# Mutating a nanobody against an oxalate-binding protein

The target was an oxalate-binding protein from Eubacteriales.

Target sequence: MPIFKEKNTMVAENRFGGNGSVVTTHVLDEELYNGQIKLYSMTTLKPGCSIGFHKHEGNTETYFILTGKGEYNDNGTITEVSANDSTFTADGESHGLANIGTEDLVFMALIVNNPK

Starting nanobody (both chains numbered sequentially): QVQLVESGGGLVQAGGSLRLSCAASGYTFSKANTGWYRQAPGKERELVAGIDALIDSTYYADSVKGRFTISRDNAKNTVYLQMNSLKPEDTAVYYCAAQVDLKTPEKYWGQGTQVTVSS

Folding the sequences together gives this model.
């Protein structure tokens, strides 16, 4: 099985209506998602950057926080997340994440498509 | 060459509806982030609605959620904004924008189309 040292990195400004940049790095080649994974990434938000509040349809999403501190919007309920916290957003639910700290907020994101 | 051309703006009574269109060319439409923005006089340009190409998701500003619907037709390279239950505060120039290369943050903008909602 190959080891991926070079990875595909994307940048979105104001993603889902958030502030600043969202830097998304696929941790696997996308062809390996096999129709089951929509996204498996290491995602970085610099201080003050955010992923805007958005809805998942046809899939679920988990974040796992590697480092930093964030303000997590869980269907309108605001809470803090930090390293080792994990989140889960079910099909039909909405969430957002903002970096409210002074260091980079780095987390793994996994989006799994619903079964056929 | 990337081009975005908006149409469908105009004058409408409060409570009315309009449908904006944005015809796109010069890039792979289905792989781009596309959105509608608006700017009222004396205000900053703000997001109205968007389609995220990375996860194929639509999203809306709180002020328009439930009233506006973004959609696209990949066969026609066109993104739409259906605006229902219009209010005077929706009066603005509406812009179509696209991020065509997801590896860079650069956006391309249309010329804008005026929407005026009278009370």
């Amino acid at each position: 099985m190959p080891i991926f040292k070079e990875k595909n990195t994307m940048v979105a400004e104001n993603r889902f209506g958030g502030n600043g940049s969202v830097v998304t790095t696929h941790v696997l080649d996308e062809e390996l998602y096999n129709g089951q994974i929509k996204l498996y990434s290491m995602t970085t938000l610099k201080p003050g950057c955010s992923i805007g509040f958005h809805k998942h349809e046809g899939n679920t999403e988990t974040y796992f926080i590697l480092t930093g501190k964030g303000e997590y919007n869980d269907n309108g309920t605001i809470t803090e997340v930090s390293a080792n916290d994990s989140t889960f957003t079910a099909d039909g639910e909405s969430h957002g994440l903002a970096n409210i700290g002074t260091e980079d907020l780095v987390f793994m994101a996994l989006i799994v498509n619903n079964p056929k | 060459q990337v081009q975005l051309v908006e149409s469908g703006g105009g004058l409408v009574q409060a409570g009315g509806s309009l449908r904006l269109s944005c015809a796109a060319s010069g890039y792979t439409f289905s792989k781009a982030n596309t959105g509608w923005y608006r700017q009222a006089p004396g205000k900053e340009r703000e997001l109205v609605a968007g389609i995220d190409a990375l996860i194929d998701s639509t999203y809306y500003a709180d002020s328009v959620k439930g009233r506006f619907t973004i959609s696209r037709d990949n066969a026609k390279n066109t993104v739409y904004l259906q605006m229902n239950s219009l209010k005077p505060e929706d009066t603005a120039v509406y812009y179509c924008a696209a991020q065509v290369d997801l590896k860079t943050p650069e956006k391309y903008w249309g010329q804008g189309t005026q929407v005026t909602v009278s009370s």

Nothing here was measured: the structures were predicted, and every binding outcome was inferred from them.

## 1. N33K

N33K, in CDR1, was predicted to bind far worse than the starting design. Asn33 had only grazed the target's Ala12, and with lysine there the nanobody could not be placed reliably. A long, positive side chain may not fit so near the target's Arg15.

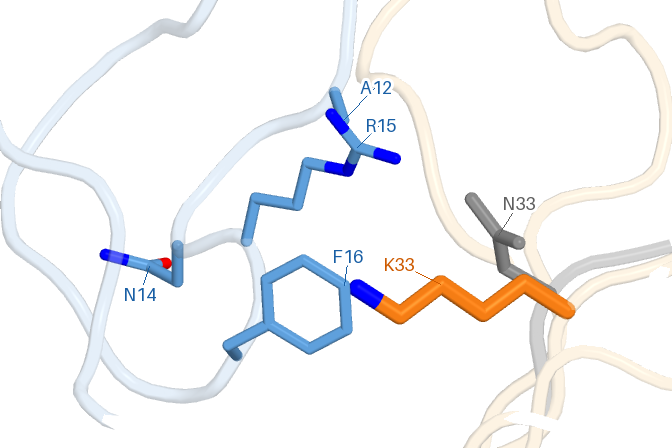
N33K laid onto the earlier pose, with the old side chain in gray, the new one in orange and target residues Ala12, Asn14, Arg15 and Phe16 in blue. The close-ups each come from a single predicted structure, whose polar contacts are dashed; the discussion ignores those that don't recur across predictions.

## 2. A53L

A53L, in CDR2, was superior by the score and became the incumbent. Neither alanine nor leucine touched the target consistently, so the benefit was probably indirect. The binder's Tyr37 gained a hydrogen bond to target Asn14, and its Leu54 and Tyr59 settled against target Arg15 and Gly17, respectively. Binder Asp52 lost contact with target Phe16.

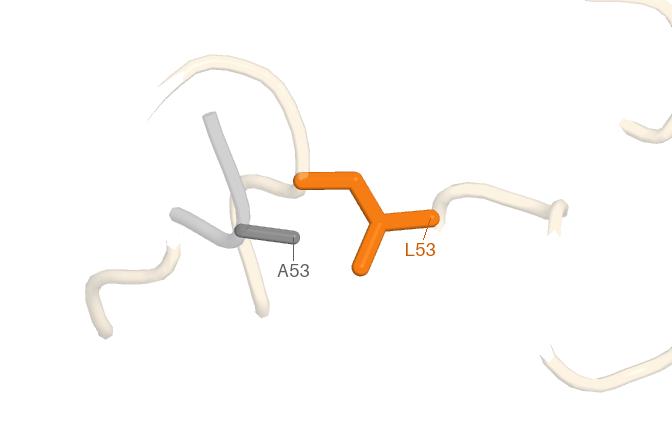
A53L, with no target residue close enough to be drawn.

## 3. Q99G

The CDR3 mutation Q99G was predicted to destabilize the complex severely. Gln99 had hydrogen-bonded to the backbone of target Val11 and Glu13, and without it no dependable binding position emerged. Glycine has no amide side chain to reach that strand, which suggests that this design relied on those bonds.

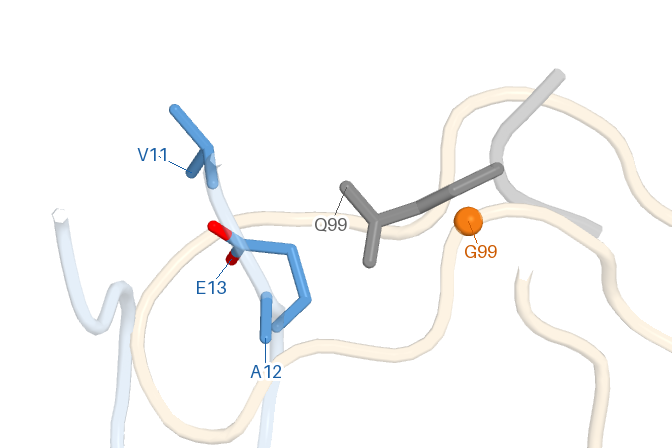
Q99G laid onto the earlier pose, beside target Val11, Ala12 and Glu13.

## 4. S57H

S57H, in CDR2, was computed to be unfavorable. Histidine lay against target Phe16, which serine had only brushed, and the binder's Leu47 and Asp52 also gained contacts. Binder Tyr59, however, came away from target Gly17. The larger side chain may have disturbed that fit, but the contacts do not clearly explain the result.

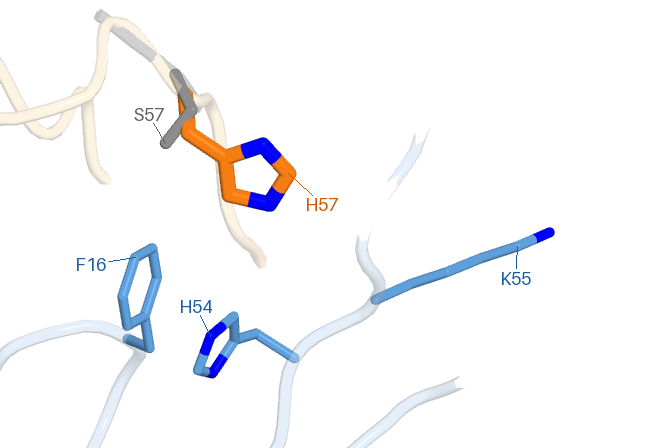
S57H with target Phe16, His54 and Lys55.

## 5. D56G+Y59F+Q99G+K107F

D56G+Y59F+Q99G+K107F was predicted to bind better, and all four mutations were carried forward. In CDR2, Gly56 stayed at the fringe of target Lys38, as aspartate had, and Phe59 kept tyrosine's contacts with target Phe16 and Gly17. In CDR3, Gly99 gave up glutamine's backbone hydrogen bonds and only skimmed target Met10 and Val11. Lys107 had rested on target Glu13 and hydrogen-bonded to Asn14, whereas Phe107 covered Ala12 and Glu13.

The pose shifted. Binder Asn33 met target Met10, and binder Tyr37 traded its hydrogen bond with target Asn14 for one to the Glu13 backbone while lying against Asn14. Binder Ile55 lost its hold on target Lys38.

No single mutation can take the credit. Q99G had been very unfavorable alone, so its effect evidently depended on context. Perhaps glycine left room for Phe107 along the target strand.

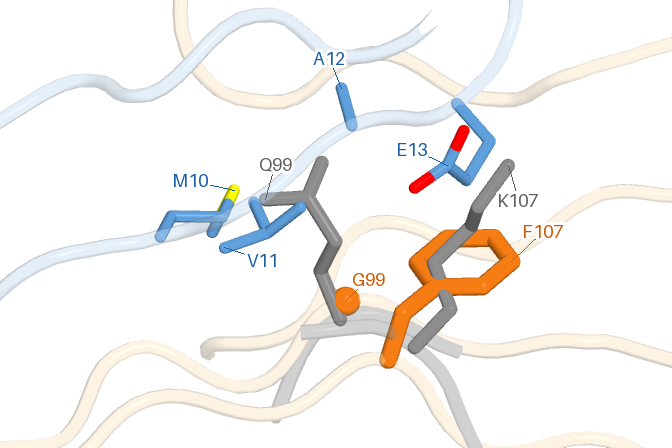
K107F and Q99G, with the old binder laid onto the new pose, beside target Met10, Val11, Ala12 and Glu13.

## 6. F59S

With F59S, the nanobody was predicted to bind much worse than the incumbent. Phe59 had spanned target Phe16 and Gly17, but serine reached only Phe16. Glycine leaves its backbone exposed to a flat ring, and a small polar side chain probably could not cover that surface.

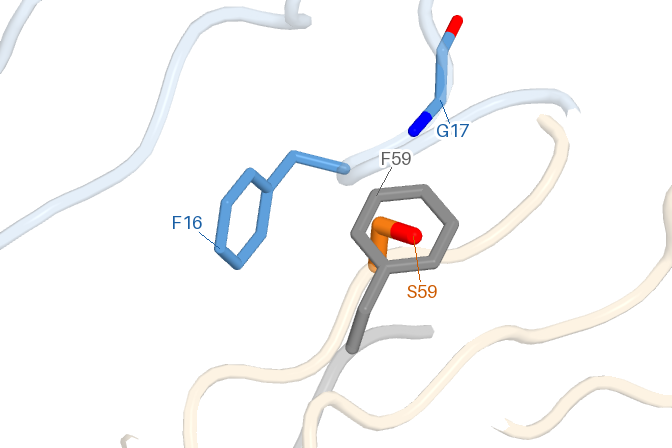
F59S with target Phe16 and Gly17.

## 7. K103I

K103I, in CDR3, left the score about level, and the incumbent stayed. Isoleucine lay against target Glu6 as lysine had, and its backbone added a hydrogen bond to target Asn8. The positive charge therefore seemed dispensable, despite the neighboring glutamate.

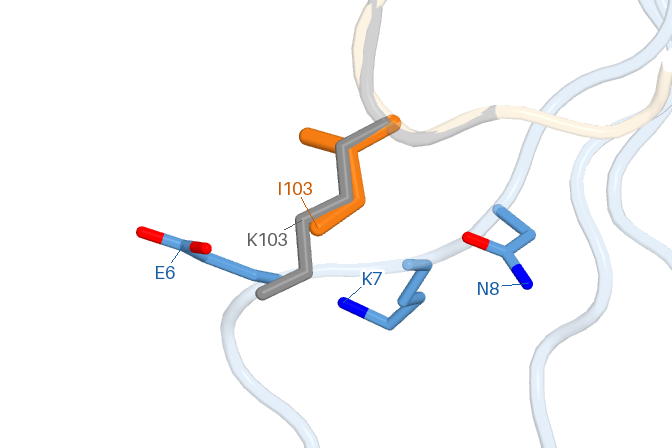
K103I with target Glu6, Lys7 and Asn8.

## 8. L54S

The CDR2 variant L54S was inferior by the score. Leu54 had nestled among target Met10, Arg15, Thr24 and Leu39, and serine kept only Leu39. Binder Ile55 also lost target Ile111. Leaving this partly nonpolar pocket underfilled probably outweighed the relief of separating binder Asp101 from the like-charged target Glu30.

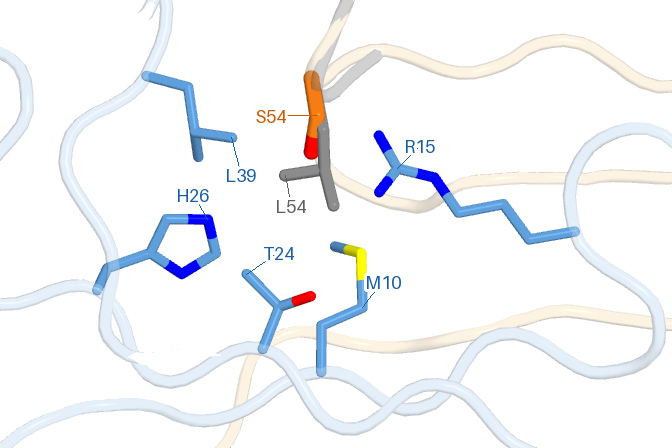
L54S with target Met10, Arg15, Thr24, His26 and Leu39.

## 9. N33S

N33S was predicted to destabilize the complex. Asn33 had sat against target Met10, which the shorter serine hardly reached, and binder Asp101 lost its hydrogen bond to the backbone of target Thr9. Together with N33K on the starting design, this suggested that a medium-sized, neutral side chain fitted here.

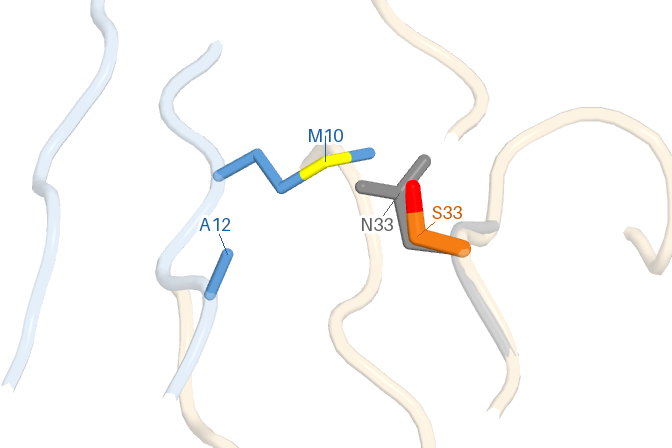
N33S with target Met10 and Ala12.

## 10. L53M+L54R+S57R+F59H

L53M+L54R+S57R+F59H, all in CDR2, was computed to be highly unfavorable. The model could not settle on a placement, so the new contacts are unknown. Leu53 and Ser57 had been peripheral, but Leu54 had filled its pocket and Phe59 had covered target Phe16 and Gly17. Putting charged or polar groups at those two sites is a plausible cause, although no mutation was isolated.

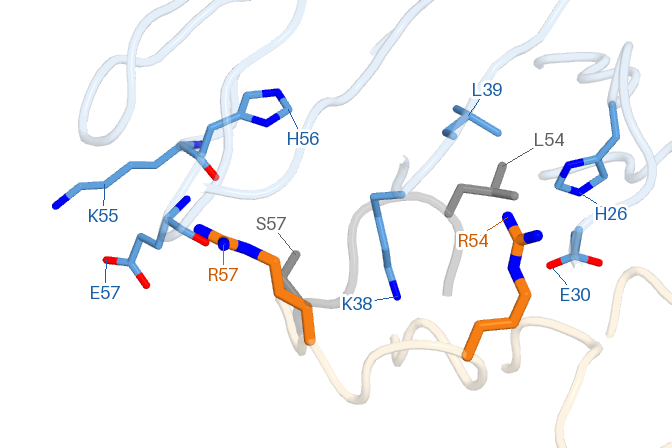
L54R and S57R laid onto the earlier pose, among target His26, Glu30, Lys38, Leu39, Lys55, His56 and Glu57.

## 11. I55V

I55V, in CDR2, was predicted to stabilize the complex and became the new incumbent. Ile55 had touched target Phe16, His56 and Ile111. Valine kept Phe16 and His56, exchanged Ile111 for His54, and made a hydrogen bond through its backbone to target Asn59. Being shorter by a carbon but still branched and nonpolar, it may have let the loop sit closer.

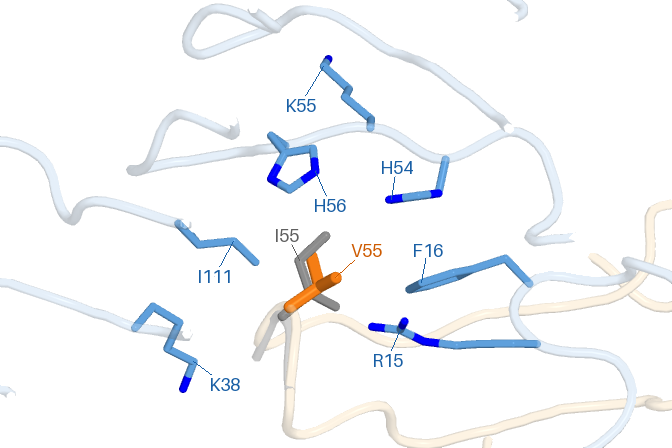
I55V with target Arg15, Phe16, Lys38, His54, Lys55, His56 and Ile111.

## 12. L53Y

L53Y was predicted to bind worse. Tyrosine kept the hydrogen bond from the residue 53 backbone to target Lys38, and also lay against and hydrogen-bonded to target Glu30. Farther away, binder Asp101 lost its bond to the target's Thr9 backbone, and binder Trp109 left target Glu13. The bulky ring may have won its local contacts by tilting the nanobody off that strand.

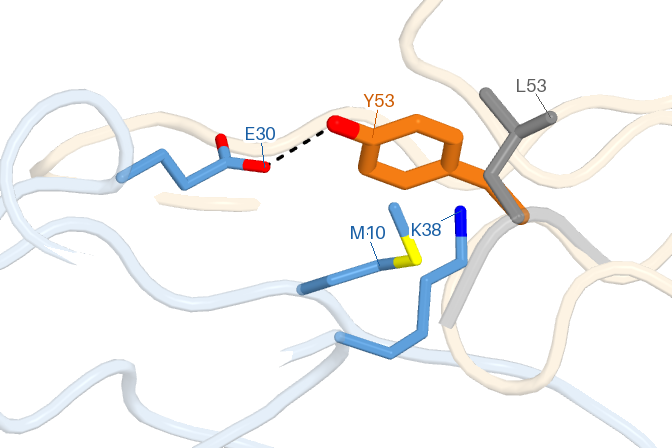
L53Y with target Met10, Glu30 and Lys38.

## 13. F59N

By the score, F59N was inferior to the incumbent. Like serine before it, asparagine kept target Phe16 but lost Gly17. Binder Tyr37 also slipped away from target Asn14. Both results pointed to a need for a broad ring over this target loop.

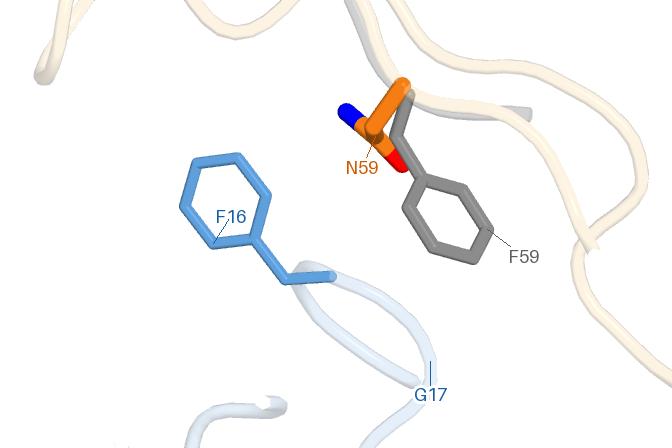
F59N with target Phe16 and Gly17.

## 14. F107L

The computed effect of F107L, in CDR3, was unfavorable. Phe107 had stretched across target Val11, Ala12 and Glu13, while leucine touched only Glu13. The framework's Tyr37 and Trp109 also lost contact with target Asn14 and Glu13, respectively. Nonpolar character alone seemed insufficient without the ring's reach and flat face.

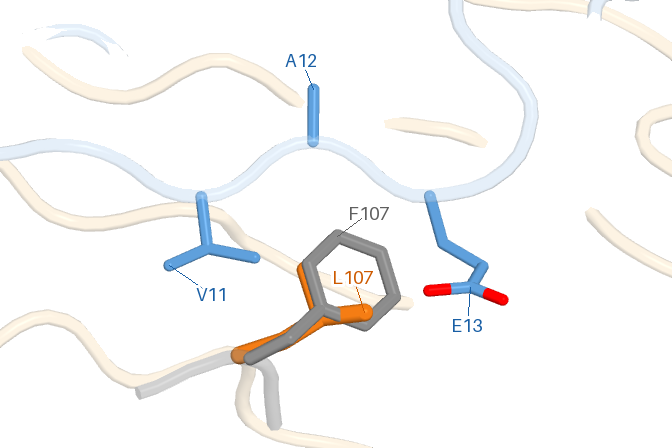
F107L with target Val11, Ala12 and Glu13.

## 15. L102I

L102I, in CDR3, was predicted to bind about as well as the incumbent and was not kept. Both residues formed the same backbone-to-backbone hydrogen bond with target Thr9. That bond involves no side-chain atoms, which probably explains why the isomer was tolerated.

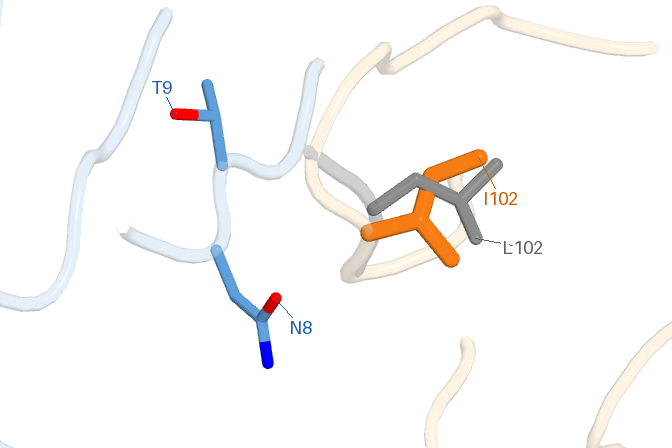
L102I with target Asn8 and Thr9.

## 16. K31Y+L53D+S57I+F59I

K31Y+L53D+S57I+F59I was predicted to destabilize the complex greatly, and it yielded no trustworthy binding position. Lys31 in CDR1 and Ser57 in CDR2 had made only glancing contact with target Met10 and Phe16, respectively, while the Leu53 backbone had bonded to target Lys38. Removing the Phe59 ring may have contributed, as may placing Asp53 near target Glu30, but the effects could not be separated.

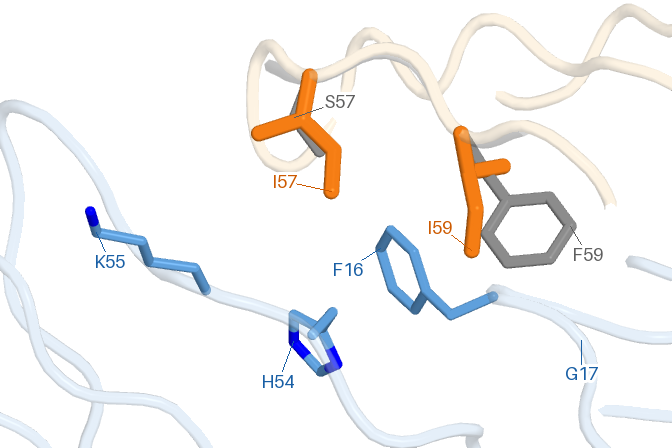
F59I and S57I laid out beside target Phe16, Gly17, His54 and Lys55.

## The best design

Variant 11 was the best overall, carrying A53L+I55V+D56G+Y59F+Q99G+K107F. It was predicted to bind far better than the starting nanobody, and its interface was modelled with confidence.

Final sequence: QVQLVESGGGLVQAGGSLRLSCAASGYTFSKANTGWYRQAPGKERELVAGIDLLVGSTFYADSVKGRFTISRDNAKNTVYLQMNSLKPEDTAVYYCAAGVDLKTPEFYWGQGTQVTVSS

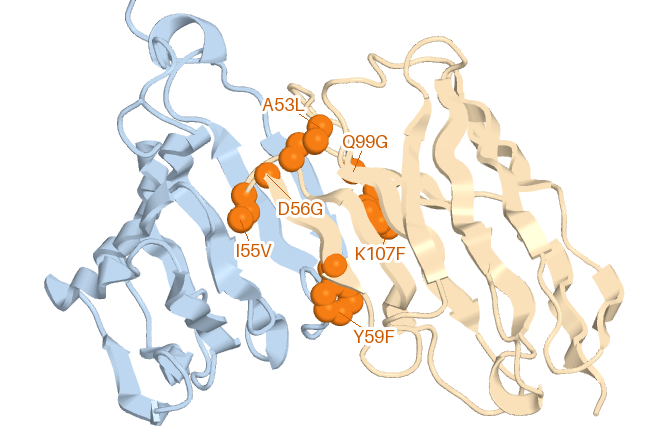
The whole final complex, with the target in pale blue, the binder in pale orange and the side chains that differ from the start as orange spheres.

## What this target wants from a binder

The predictions favored covering the target from Thr9 to Gly17, with aromatic rings at two sites: binder Phe107 across Val11 to Glu13, and binder Phe59 over Phe16 and Gly17. Framework Tyr37, Leu47 and Trp109 added contacts around target Glu13 and Asn14, while binder Asp101 and Leu102 hydrogen-bonded to the target's Thr9 backbone.

In CDR2, they favored leucine at 54 for the pocket by target Met10 and Leu39, a compact valine at 55 against target Phe16, His54 and His56, and leucine over alanine or tyrosine at 53. Binder Asp52 formed a salt bridge with target Arg15 in both the starting and final designs, but was never mutated. Asparagine was preferred at binder position 33, beside target Met10, while 102 and 103 tolerated isoleucine.

The predictions argued against shrinking binder residues 54, 59 or 107, placing lysine or serine at 33, and placing histidine at 57. Glycine at 99 was favored only together with D56G+Y59F+K107F. A new local contact was a poor trade when it came with lost contacts along the target's Thr9 to Gly17 stretch.